Side-chain variants of a helical minibinder against an actinomycete N-acetyltransferase

The starting design is a 63-residue minibinder that lays two helices across the strands and adjoining loops of an N-acetyltransferase from Actinomycetes. All structures and binding outcomes described here are computational estimates, and none has been measured.

Target sequence: MKSDAKVTDAPGARRYEAHVEGRLAGFATYIRTPEMVAFLHTEVDPEFEGRGVGSSLARHALDEARERGQSVLAACPFIAGWIAHHPEYEDLEYRPRSAVSD

Starting binder sequence: SPAEEARSILEQLEDLAKEISSLVKKYLKNGGKGFTEAEKTRLIRLLAVRPAFTDALIKVLKQ

On the binder's first helix, Q12 hydrogen-bonds to the backbone of target R32, D15 forms a salt bridge with target R14, and L16 rests on target I31. The second helix sets L46, V49, A52 and F53 against a largely hydrophobic target surface that includes I31, M36, A38, L40 and L73. On either side, binder R42 hydrogen-bonds to the backbone of target L40 and binder K59 pairs with target E35. Each variant is made from and compared with the working design, the best sequence up to that point.

The sequence containing L23K is predicted to bind far more loosely and is set aside. Binder L23, on the first helix, has no stable target contact, so the interface does not explain the loss. A charge here may disturb packing between the binder's own helices.

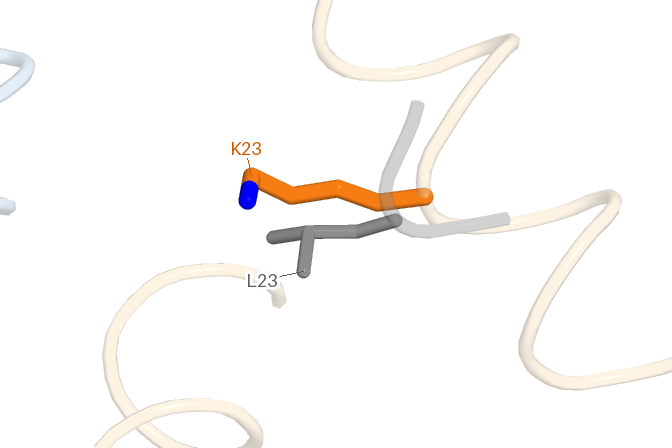
L23K is overlaid on the working design's pose with the old side chain gray and the new one orange; target residues, blue elsewhere, are too distant to appear. These views use one predicted model apiece and draw its polar contacts as dashes; a bond that most other predictions lack is treated as absent in the text.

V49F renders the binder much less potent at binding in the model. Binder V49 nestles among target I31, A38 and L73, whereas the phenylalanine variant has no reliable placement. The site probably lacks room for a ring.

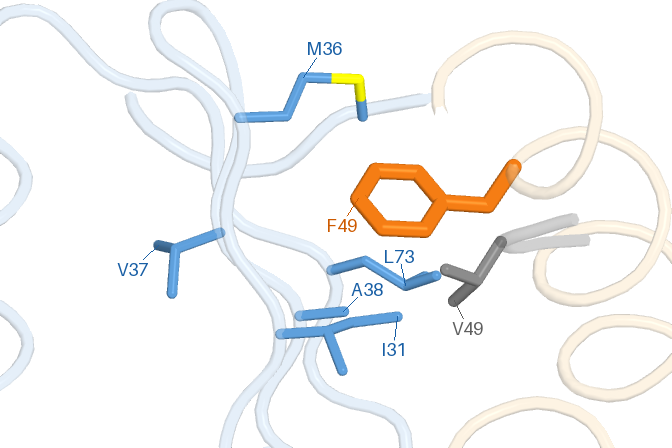
V49F is shown with target I31, M36, V37, A38 and L73.

With L16K, the binder is expected to bind far less tightly. Binder L16 covers target I31, and with lysine no convincing complex forms, plausibly because a charged group is costly to bury against a hydrocarbon side chain.

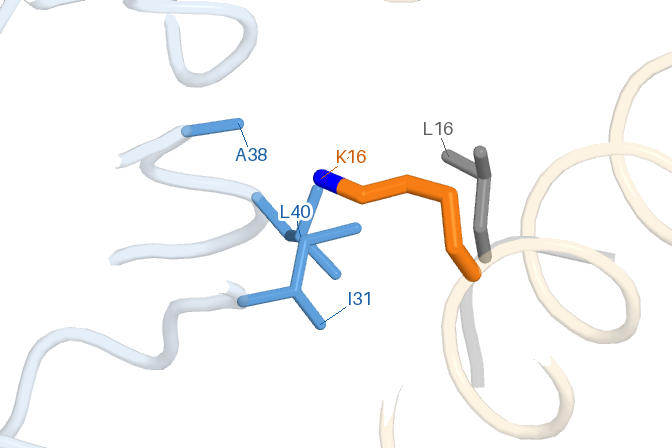
L16K is overlaid on the working design's pose beside target I31, A38 and L40.

Predicted affinity following R45A turns out about unchanged, and the working design keeps arginine. Both side chains touch target A75 from the second helix, suggesting that the length and charge of binder R45 add little here.

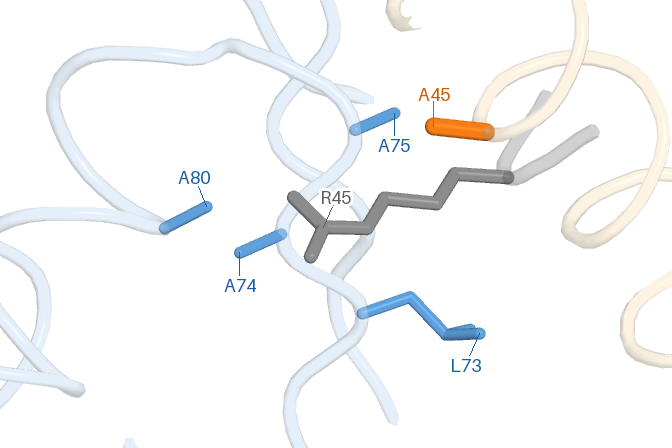
R45A is shown with target L73, A74, A75 and A80.

For L46V, the predicted outcome is a gain of affinity, and the mutation is carried forward. Binder L46 touches target L40 and A75, while valine reaches only A75. Elsewhere, binder R42 gains a hydrogen bond to the backbone of target A75, and binder E5 and R45 meet target P34 and A80, respectively. The shorter side chain may let the helices settle differently.

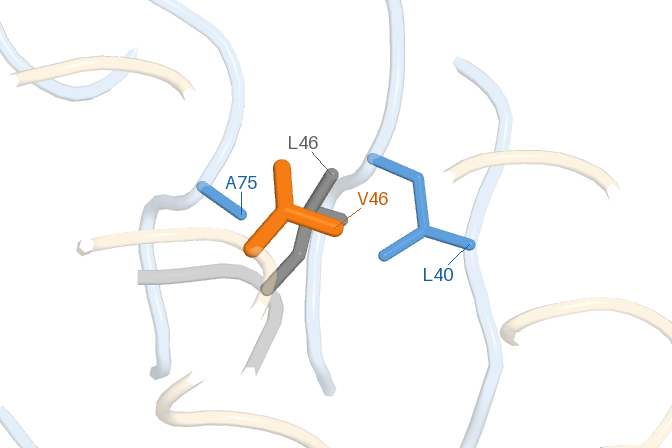
L46V is shown with target L40 and A75.

When Q12M, R42Y, V49F and A52F are tried together, modelled binding drops sharply. Binder Q12 and R42 had supplied hydrogen bonds to the target backbone, V49 had filled its hydrophobic site, and A52 had lain against target M36 and Y94. The variant cannot be placed with confidence. V49F was damaging alone and may suffice to explain this, though the others could contribute.

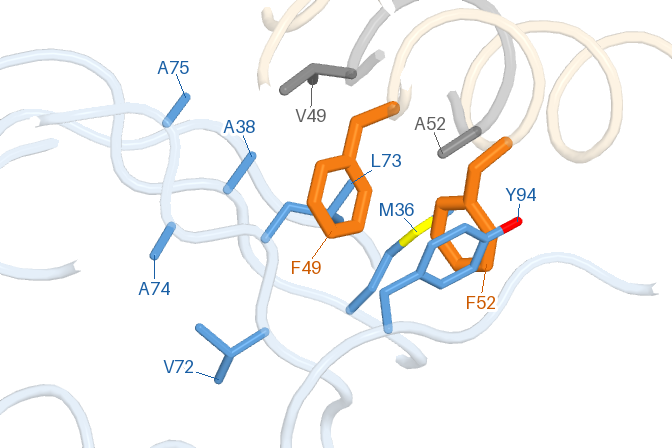
V49F and A52F are overlaid on the working design's pose near target M36, A38, L73 and Y94.

The sequence containing R42Y alone is predicted to bind much more loosely. Binder R42 hydrogen-bonds to the backbones of target L40 and A75 and touches P77. Tyrosine keeps only the bond to L40 and leans on A75 and C76. Binder R45 and F53 also lose target A80 and A38, respectively, and new contacts from binder A56 and K59 apparently do not compensate.

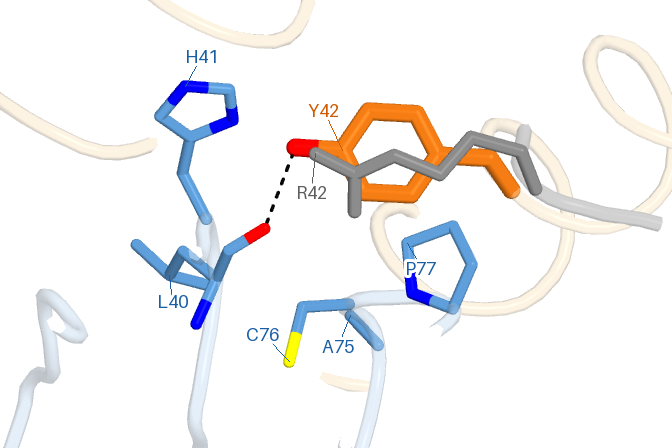
R42Y is shown with target L40, H41, A75, C76 and P77.

Together, E5A, I9E, D15T and F53M render the binder far less potent at binding in the model, with no dependable pose. Previously, binder E5 touched target P34, I9 touched target T33, D15 paired with target R14, and F53 spanned target I31, R32, T33, M36 and A38. Losing that broad aromatic contact is a plausible cause, but the four effects cannot be separated.

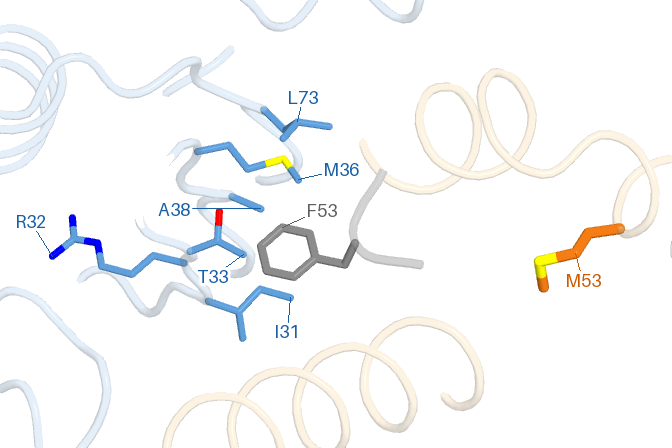
F53M is overlaid on the working design's pose among target I31, R32, T33, M36, A38 and L73.

With E11R, R45T, A48E and D55E, the binder is expected to bind much less tightly. Binder R11 replaces a salt bridge to target R14 with a like charge, T45 meets target L40 instead of A75 and A80, and E48 loses alanine's faint contact with target L73. Binder R42 also gives up its bond to target L40. E55 gains a hydrogen bond to target Y94 and a salt bridge to target R97, which seem insufficient to offset the losses.

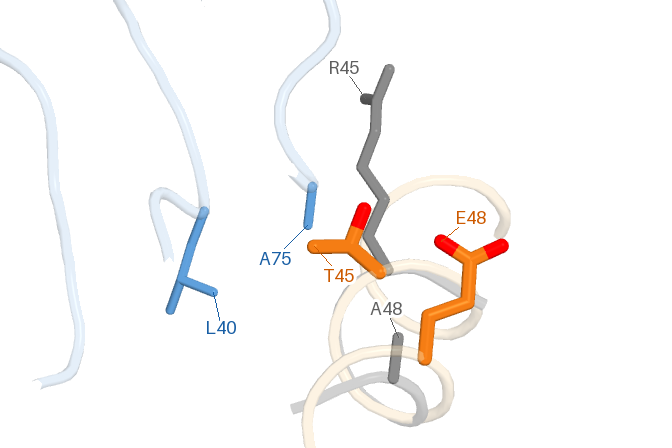
R45T and A48E are shown with target L40 and A75, with the old binder overlaid on the new pose.

Computed affinity following Q12D turns out far lower. Binder Q12 lies against target R14 and I31 while bonding to the R32 backbone, and the aspartate variant finds no settled position. Although its charge might suit target R14, aspartate is shorter and lacks the amide hydrogen-bond donor, which probably matters more.

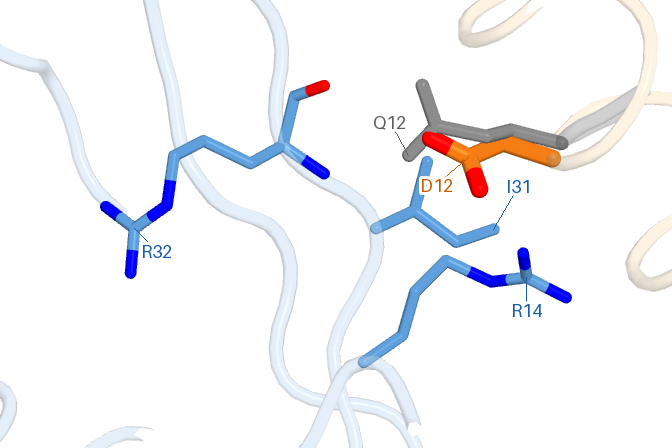
Q12D is shown with target R14, I31 and R32.

For V49Y, the prediction is a large loss of affinity. The fit of binder V49 against target I31, A38 and L73 gives way to an uncertain pose. As with phenylalanine, excess bulk is the likely reason.

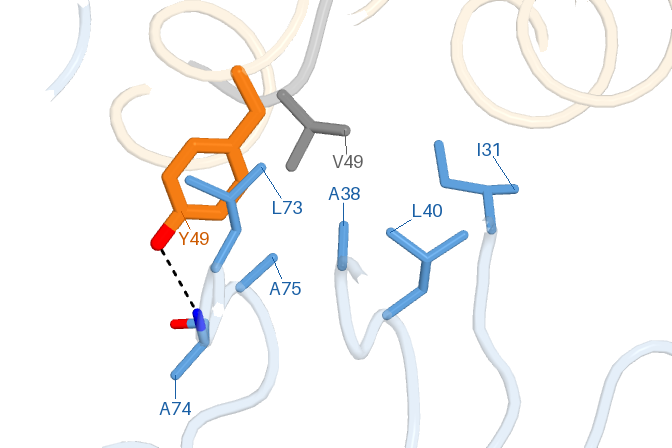
V49Y is shown with target I31, A38, L40, L73, A74 and A75.

When Q12W is tried, modelled binding falls steeply and no reliable complex emerges. The rigid indole presumably cannot reproduce glutamine's bond to the target R32 backbone while fitting beside R14 and I31. Neither a shorter acid nor a large aromatic substitutes for this binder residue.

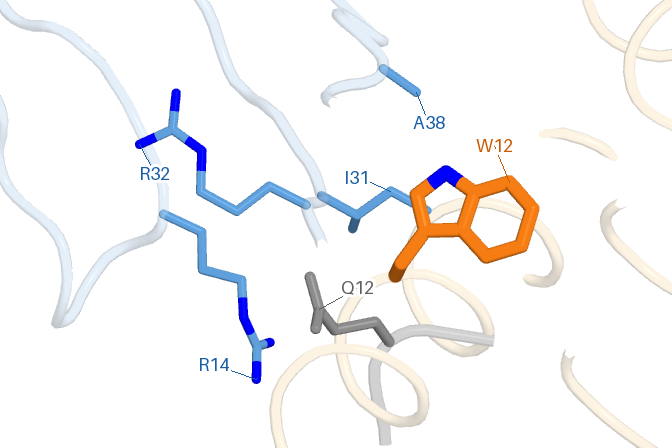
Q12W is overlaid on the working design's pose near target R14, I31, R32 and A38.

The sequence containing D55P is predicted to bind far more loosely, in a different pose. Binder D55 only grazes target Y94, and proline makes no lasting contact. Because proline lacks the backbone NH that a helix needs, distortion of the second helix is a likelier cause than the lost contact.

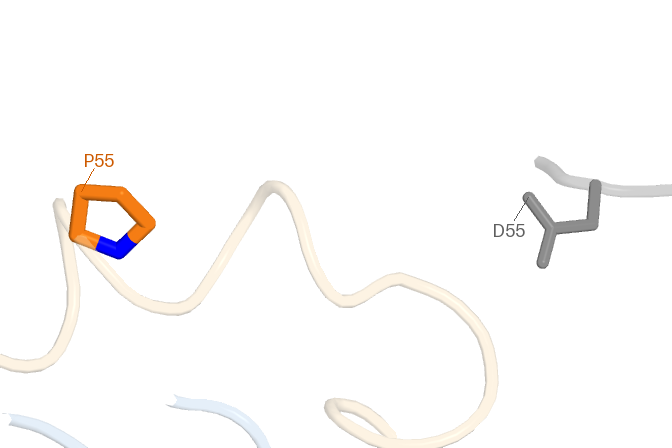
D55P is shown with the old binder overlaid on the new pose and no target residue near enough to draw.

In combination, L10Y, D15E, R42Y and V46L render the binder more potent at binding in the model, and all four enter the working design. Binder Y42 gives up arginine's bond to target A75 but keeps the one to L40, and it lies across A75, C76 and P77. The restored binder L46 again reaches target L40. Binder position 10 has no stable target contact before or after, and E15 only brushes target R14 and I31 where D15 made a salt bridge. Since R42Y alone was strongly unfavorable beside V46, its value appears to depend on context, perhaps on L46 one helical turn away.

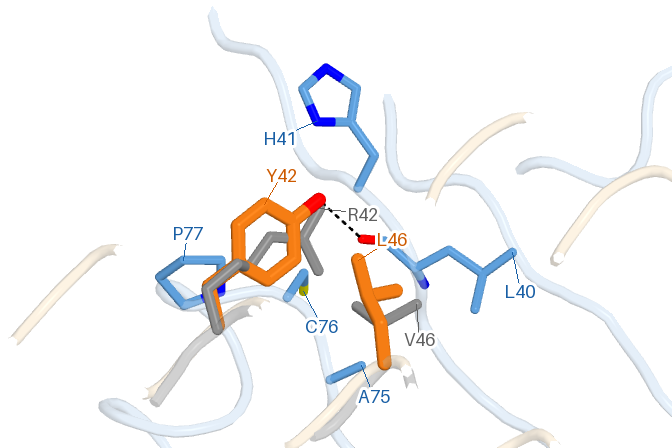
R42Y and V46L are shown with target L40, H41, A75, C76 and P77.

With the reversion Y42R, the binder is expected to bind less tightly, so tyrosine stays. Arginine retains the backbone bond to target L40 but lacks the ring's packing against A75, C76 and P77, and binder L16 and R45 lose target L40 and A80, respectively. This isolates a benefit of tyrosine in the present background, opposite to its earlier effect.

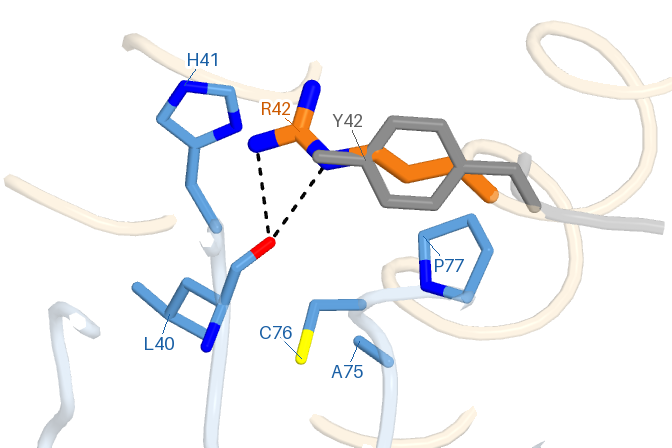
Y42R is shown with target L40, H41, A75, C76 and P77.

Predicted affinity following E19I turns out higher, and the mutation is kept. On the first helix, binder E19 scarcely reaches target L40 and H41, whereas isoleucine sits against L40. A nonpolar partner probably suits that leucine better than a carboxylate does, even though binder L46 no longer touches it.

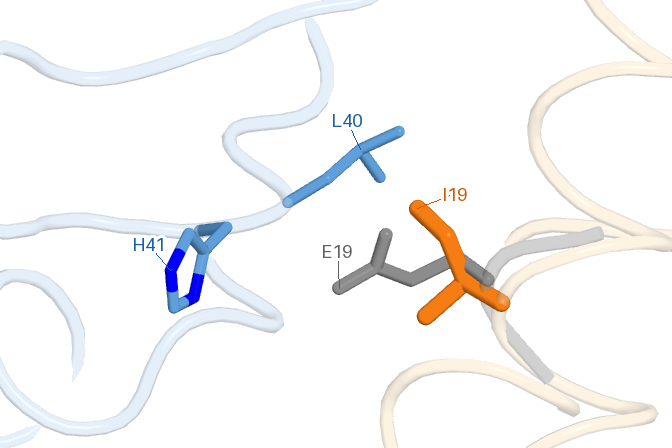
E19I is shown with target L40 and H41.

For I9K, R45K, F53W and A56V together, the predicted outcome is a large loss of affinity, without a trustworthy pose. Binder I9, F53 and, marginally, A56 had converged on target T33, while R45 touched target A75 and A80. Added bulk and charge around T33 may crowd that region, but no single mutation can be blamed.

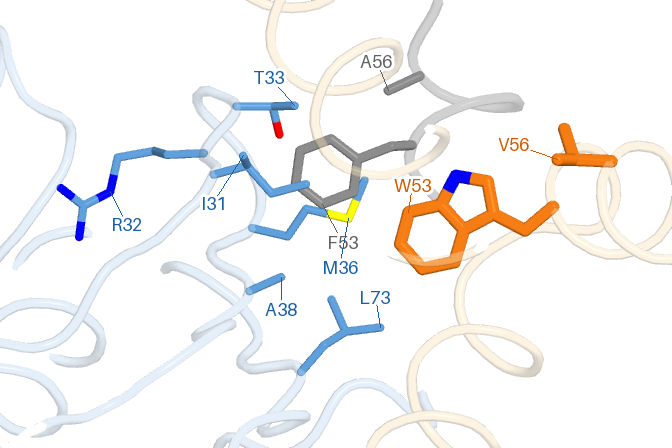
F53W and A56V are overlaid on the working design's pose near target I31, T33, M36 and A38.

When I19S, R45L, A48V and A52L are tried, modelled binding drops greatly. Binder S19 loses isoleucine's contact with target L40. L45 trades target A80 for L73, V48 remains peripheral, and L52 keeps target M36 and Y94 but loses L73. Binder Y42 also leaves target C76 and P77. The larger residues may displace the second helix, though their effect is confounded with that of I19S.

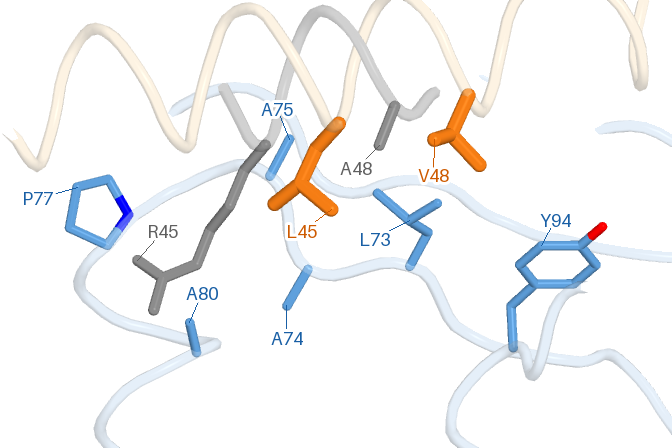
R45L and A48V are shown with target L73, A74, A75, P77, A80 and Y94.

The best design overall is the one produced by E19I, which is predicted to bind far better than the start. It carries L10Y, D15E, E19I and R42Y, with position 46 back at leucine. Its interface is modelled with confidence and includes a salt bridge from binder E15 to target R14.

Final binder sequence: SPAEEARSIYEQLEELAKIISSLVKKYLKNGGKGFTEAEKTYLIRLLAVRPAFTDALIKVLKQ

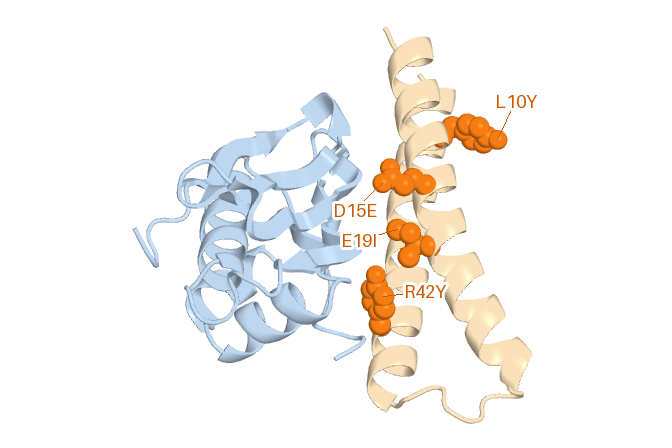
The final complex is shown with the target pale blue, the binder pale orange and the side chains that differ from the start as orange spheres.

Against this target, the predictions favor a closely fitted hydrophobic face flanked by hydrogen bonds to the target backbone. On the binder's first helix, they favor glutamine at 12 for the backbone of target R32, leucine at 16 for target I31 and isoleucine at 19 for target L40. The better designs also keep an acid at 15 near target R14. On the second helix, they favor a compact valine at 49 against target A38 and L73, and tyrosine at 42 over target A75 to P77, although tyrosine helps only in the background containing Y10, E15 and L46. Binder A52 and F53 cover the area around target M36 and are prudent to retain, but they were changed only alongside other residues. Position 45 tolerates alanine. The predictions disfavor aromatic rings at 49, aspartate or tryptophan at 12, lysine in place of the leucines at 16 and 23, and proline at 55 within the second helix.